Side-chain swaps in a nanobody against a DUF6968 domain-containing protein

Target, a DUF6968 domain-containing protein from Acetobacteraceae (possibly one domain of it): MDERADDVFATRTLEVDGVPCFHLRVFKPMPEDDGAYWRCRYVIEGPLTRHSGSQCGIDGMQALLHAIYILGVEAELSEENLTGRLSWDGQSKHFGFPPGDADPGRAEVIRLAQQSQSK

Starting nanobody, numbered sequentially rather than by an antibody scheme: QVQLVESGGGLVQAGGSLRLSCAASGSISRIMIMGWYRQAPGKERELVAAITSGGVTVYADSVKGRFTISRDNAKNTVYLQMNSLKPEDTAVYYCNFLILVLPGGLLGLASYWGKGTPVTVSS

Predicted complex (target, then binder):
Amino acid sequence: MDERADDVFATRTLEVDGVPCFHLRVFKPMPEDDGAYWRCRYVIEGPLTRHSGSQCGIDGMQALLHAIYILGVEAELSEENLTGRLSWDGQSKHFGFPPGDADPGRAEVIRLAQQSQSK
Amino acid sequence: QVQLVESGGGLVQAGGSLRLSCAASGSISRIMIMGWYRQAPGKERELVAAITSGGVTVYADSVKGRFTISRDNAKNTVYLQMNSLKPEDTAVYYCNFLILVLPGGLLGLASYWGKGTPVTVSS
């Protein structure tokens, strides 16, 4: 039985300037190459960001965890966030994805981008 | 396993231009951010410019309008075009790539740094 293109496994919606219009979707992880590895597709659709991709893993759990991780990174690096407009349930400290370790390069880029906007 | 090589620094008169390049080699999966930092004598290292995998660029206020970051994804290379150089731009310039890695089976980001390329702007 073929998986349908609209079989979304999990979603998150973030606000852009308070409007819930930044959509993150992950799809059911699927085996590839006779189960040698697994792939998990994901989509981001926001007013300034449209991106889709996939992540691989040794099994469905790893592929899913990798896709969720990259969704968090992509949200943080989105134009919507870099211009200071992205929030989750009214706050912008995090978007509910697994936190990366302290990654000073990512944090520095976000800080610089948002400081330039508030100036 | 990932090595960054900068080039293009040197001595230039105020008002002049330089173009820095930084190429990554080795086993590279996905580069999430390519950036340039600088450190002047007696100062903290600062982010000068960055470009994300989605193509969003950011610049320090001190270089806006004068510096341009660009990339060639096929060559894993980032460039910094520096125009209208001022003596206060004198620093060692470092490239930094933030790359997806898989340490211990969990996806993460790792920073890789070049060794730096000195830029001196004389008055």

All structures and outcomes here are computed predictions that have not been tested by experiment.

1. The binder swap P103E replaces a CDR3 proline that has no lasting contact with the target. It is predicted to improve binding. The glutamate finds no steady partner either, but binder G105 gains a backbone hydrogen bond to target H66, perhaps because removing proline lets the loop adjust. This variant becomes the running best.

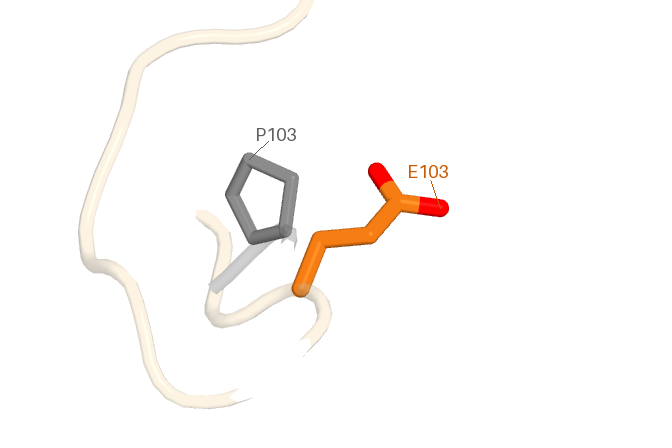
P103E, with the old side chain gray and the new orange; target residues, blue elsewhere, are too distant to draw. These views use one predicted model apiece and draw its polar contacts as dashes; only those that persist from model to model count as bonds in the text.

2. M32W/L98H changes a CDR1 methionine resting on target L77 and a CDR3 leucine against target D103 and R106. In a word, the prediction is worse. W32 spreads over target V73, E74 and L77, and H98 hydrogen-bonds to target D103. These added contacts do not explain the decline.

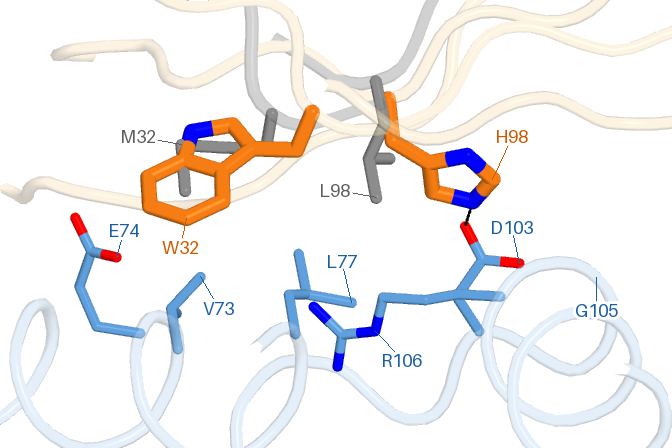
M32W/L98H with target V73, E74, L77, D103 and R106.

3. M32K/I33V/L98Y alters the same two residues plus CDR1 I33, which touches target L77, R106 and V109. Introduced into this binder, the trio is a predicted setback. K32 forms a salt bridge with target E74 while binder R30 loses its own, suggesting competition for the carboxylate. V33 retains only target L77, and Y98 merely grazes target G105.

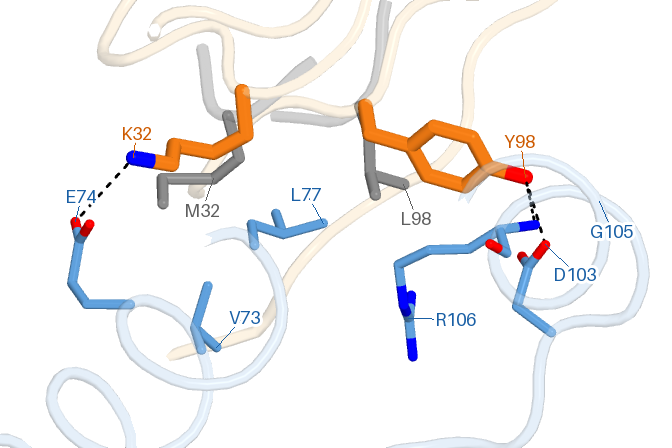
M32K and L98Y with target E74, L77, D103, G105 and R106.

4. Y59L replaces a CDR2 tyrosine that brushes target L112. It is expected to make little difference to binding and is not kept. Leucine only skims target L112 and S116, so the ring seems to contribute little.

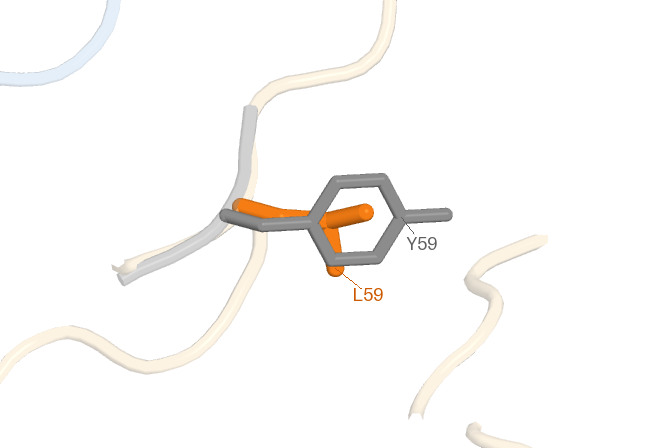
Y59L, with no target residue near enough to draw.

5. L109F enlarges a CDR3 leucine lying against target V73 and R106. The computed verdict, in a word, is worse. Phenylalanine keeps the first contact but loses the second, suggesting that a flat ring fits here less well than a branched chain.

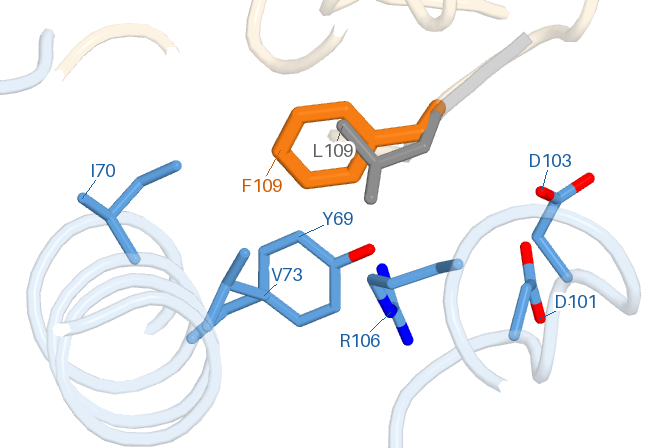
L109F with target Y69, V73, D103 and R106.

6. L106W changes a CDR3 leucine in light contact with target H66. In this binder, it is predicted to be neutral and is not retained. Tryptophan touches that histidine just as lightly, its extra surface apparently unused.

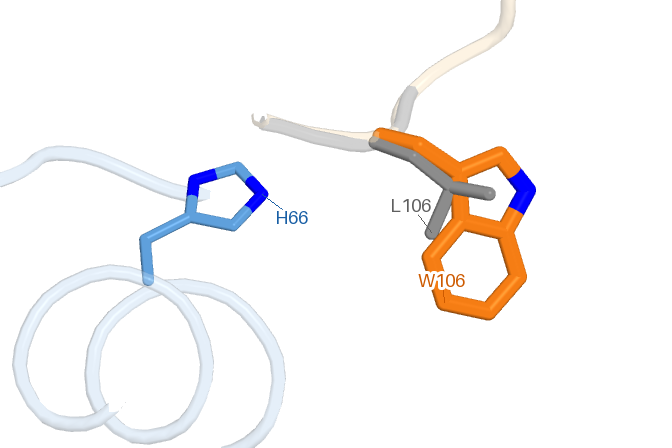
L106W beside target H66.

7. I33V/G108R shortens the isoleucine against target L77, R106 and V109 and replaces a CDR3 glycine grazing target Y69. The pair is predicted to improve binding and joins the running best. V33 keeps only target L77, and R108 brushes target Y69 and D101. Binder A50 and L98 lose some packing, but binder L107 gains a backbone hydrogen bond to target H66. That bond, or positive charge near the aspartate, may help, though neither swap is tested alone.

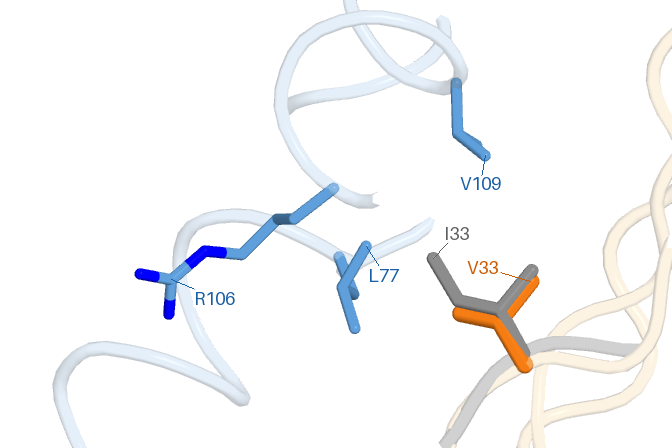
I33V with target L77, R106 and V109.

8. R30S/R108G removes two arginines: CDR1 R30, which hydrogen-bonds to target Y42 and forms a salt bridge with target E74, and the lightly engaged R108. Put briefly, the prediction is far worse. S30 has no stable contact, the binder shifts, and CDR3 loses backbone hydrogen bonds to target H66 and Y69. Binder R30 plausibly anchors the running best's orientation.

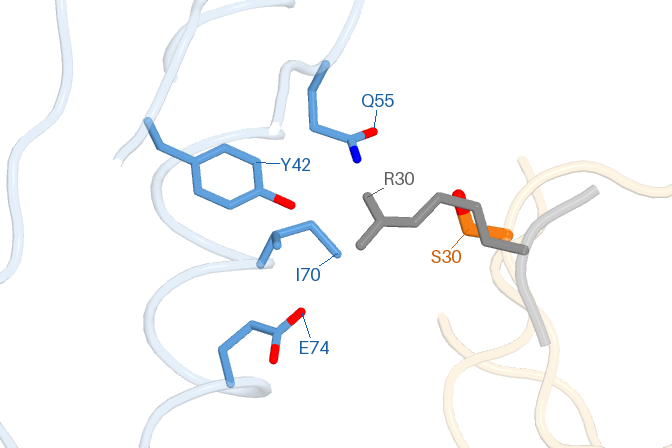
R30S with target Y42, Q55, I70 and E74.

9. M32H/L102H/L109M changes the methionine on target L77, a CDR3 leucine grazing target H66, and the leucine that rests against target R106 and makes a backbone bond to target Y69. Introduced together, they are a large predicted setback. The binder cannot be placed reliably, so no contacts are available to explain the result.

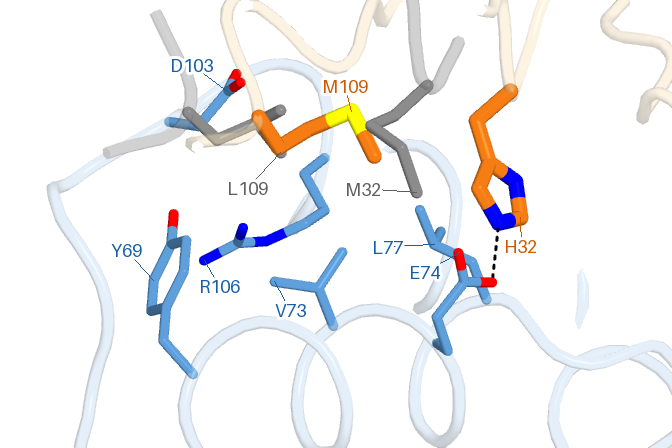
M32H and L109M with target Y69, V73, L77 and R106.

10. R30F/R108V puts hydrophobic residues in place of the arginine bonded to target Y42 and E74 and the one near target Y69 and D101. It is predicted to impair binding severely. No dependable binding orientation emerges. Phenylalanine cannot form a salt bridge, which fits the proposed anchoring role of binder R30.

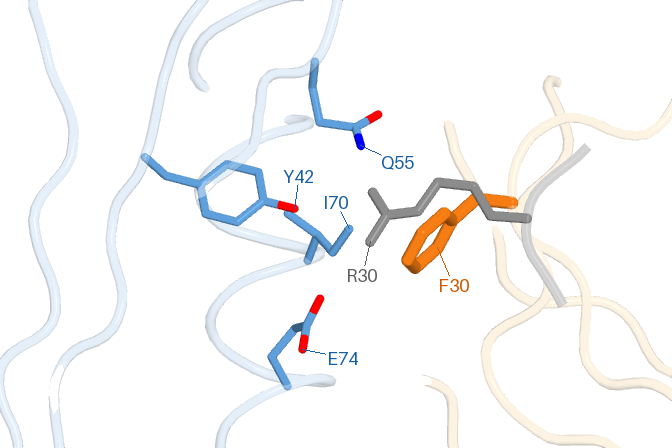
R30F with target Y42, Q55, I70 and E74.

11. R108N/L109H replaces the arginine skimming target Y69 and D101 and the leucine resting on target R106. In short, the modelled result is far worse. Both new residues hydrogen-bond to target Y69, but H109 no longer packs against target R106. The polar contacts may not repay the loss of leucine's fit.

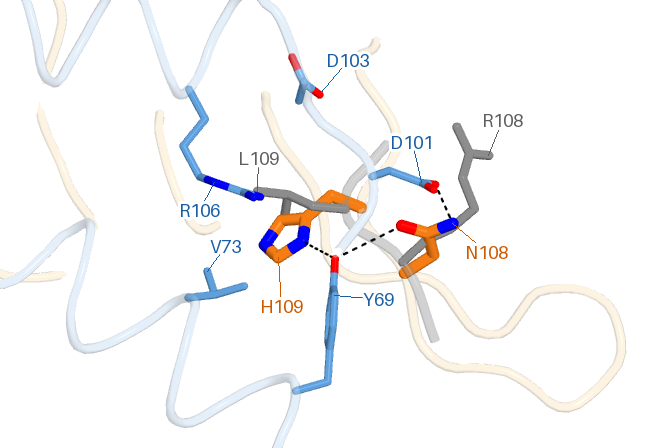
R108N/L109H with target Y69, V73, D101 and R106.

12. L107M/L109H changes that leucine again, along with binder L107, which lies across target H66, Y69 and I70. In this binder, the pair is expected to be a major setback. M107 preserves the packing and H109 hydrogen-bonds to target D103 and R106, but binder positions 105 and 107 lose their backbone bonds to target H66. The loop may be less securely seated.

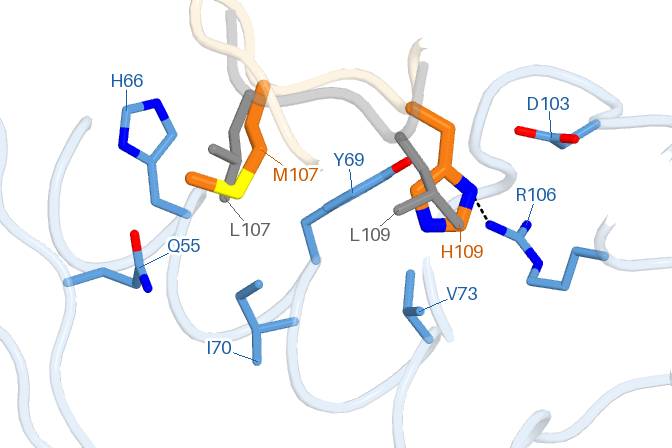
L107M/L109H with target H66, Y69, I70, D103 and R106.

13. R30S/M32Y/L98W replaces the arginine bonded to target Y42 and E74, the methionine on target L77, and the leucine on target G105 and R106. It is computed to impair binding. S30 loses contact, while Y32 hydrogen-bonds to target E74 and W98 reaches target V109. The rings may compensate only partly for the missing arginine.

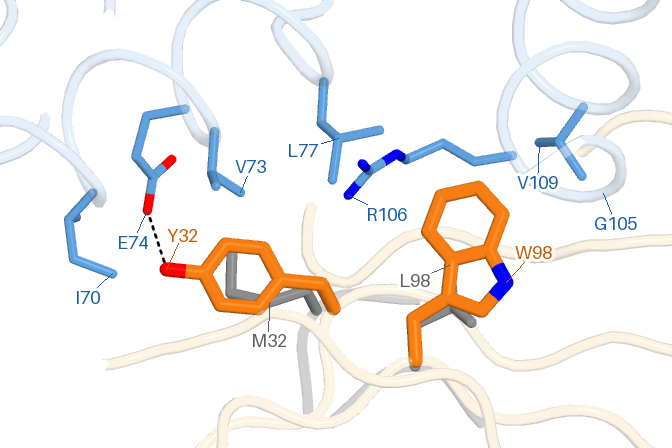
M32Y and L98W with target V73, E74, L77, R106 and V109.

14. L98E puts an acid in place of the leucine against target G105 and R106. The one-word prediction is worse. Glutamate sits close to target D103, so repulsion between like charges likely compounds the lost packing.

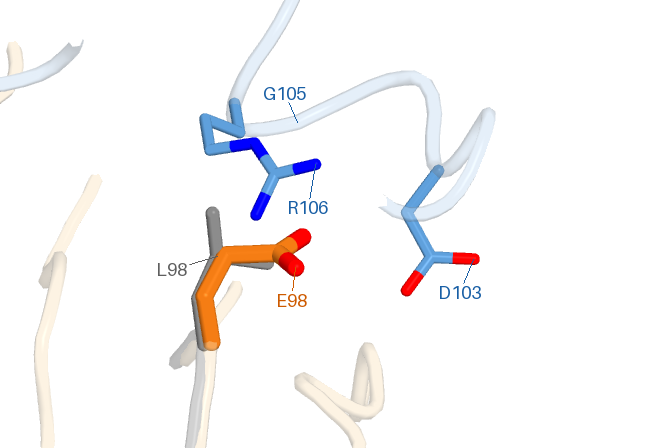
L98E with target D103, G105 and R106.

15. L102S/R108D changes two lightly engaged residues, one near target H66 and the other near target Y69 and D101. Introduced here, the pair is a large predicted setback. Neither new residue holds a contact, and hydrogen bonds disappear between binder R30 and target Y42 and between binder L107 and target H66. The effect may be indirect, through loop shape or repulsion from target D101.

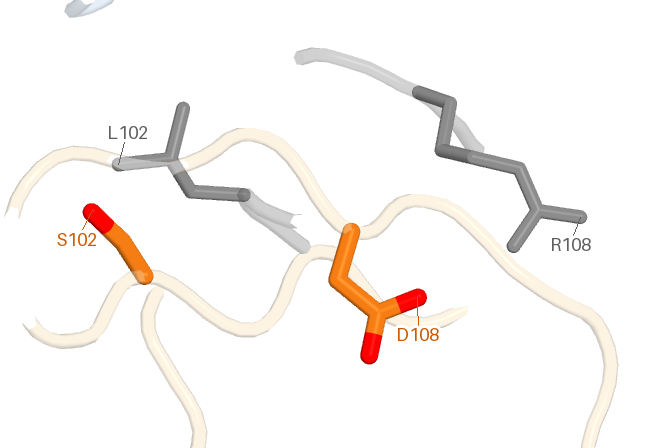
L102S/R108D, with the old binder overlaid on the new pose and no target residue in drawing range.

16. V58E/L102D places acids at a CDR2 valine touching target L112 and A113 and at the leucine near target H66. It is expected to impair binding greatly. The binder's placement becomes uncertain. Burying a charge against nonpolar helix residues could be costly, but either swap may be responsible.

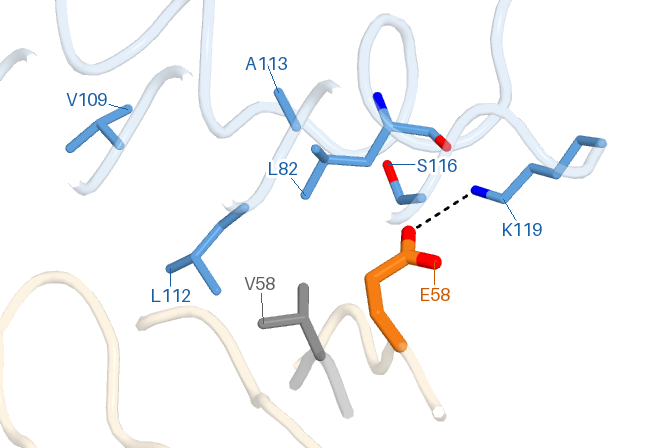
V58E with target V109, L112, A113 and S116.

17. S29F/T57A/R108G changes a CDR1 serine and a CDR2 threonine, both without steady contacts, and the arginine grazing target Y69 and D101. In a word, the prediction is better, and this variant becomes the running best. F29 lies against target Y37, C56, G57 and I58. The binder shifts, bringing its M32 onto target H66, Y69 and I70, while its R30 releases target Y42 and E74 and its V33 leaves target L77. The ring plausibly supplies an alternative anchor, although no variant isolates it.

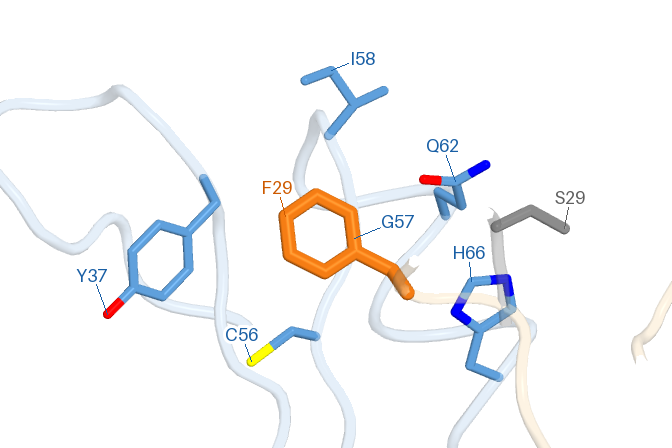
S29F with target Y37, C56, G57 and I58, the old binder overlaid on the new pose.

18. V58I adds one carbon to the valine now resting on target A113. Introduced into this binder, it is a severe predicted setback. Isoleucine also reaches target L112, but binder L109 loses its backbone hydrogen bond to target D103. Extra bulk at a tight spot may push the binder out of position.

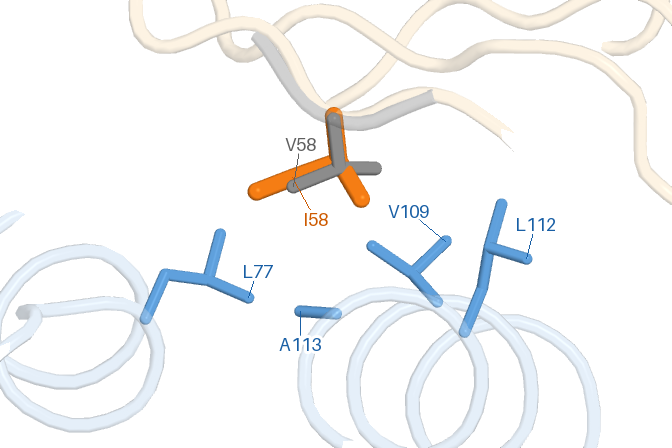
V58I with target L77, V109, L112 and A113.

The overall best is variant 17, which carries S29F/I33V/T57A/P103E and is predicted to bind far better than the start: QVQLVESGGGLVQAGGSLRLSCAASGSIFRIMVMGWYRQAPGKERELVAAITSGGVAVYADSVKGRFTISRDNAKNTVYLQMNSLKPEDTAVYYCNFLILVLEGGLLGLASYWGKGTPVTVSS

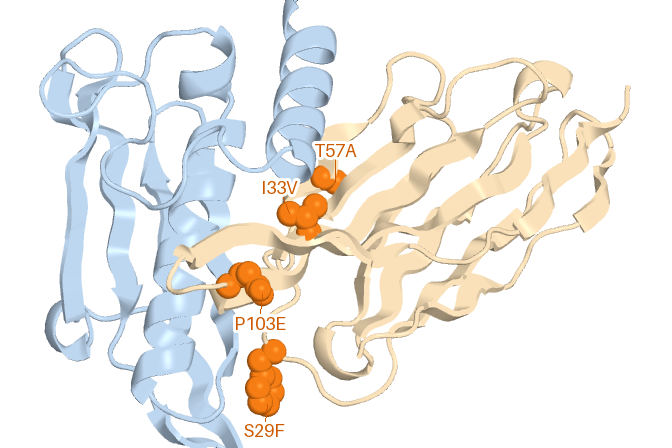
The final complex, with the target pale blue, the binder pale orange and side chains that differ from the start as orange spheres.

The predictions favor closely fitted hydrophobic side chains at the heart of the interface: an aromatic ring at binder position 29 against target Y37 and C56 to I58, methionine at 32 on target H66, Y69 and I70, valine at 58 on target A113, and leucines at 98 and 109 around target D103 to R106. Polar contacts, not tested by swaps, complete the site, including binder Y37 with target E108, binder T52 with target E74, and binder D61 with target K119. Binder R30 appears important in the earlier orientation but gives up its bonds in the final one.

Single swaps in the binder argue against extra bulk at 58, an acid at 98 and an aromatic ring at 109. Combined swaps also caution, less directly, against replacing M32 or making L102 polar. Added side-chain contacts alone do not ensure better predicted binding, especially when CDR3 loses backbone hydrogen bonds in exchange.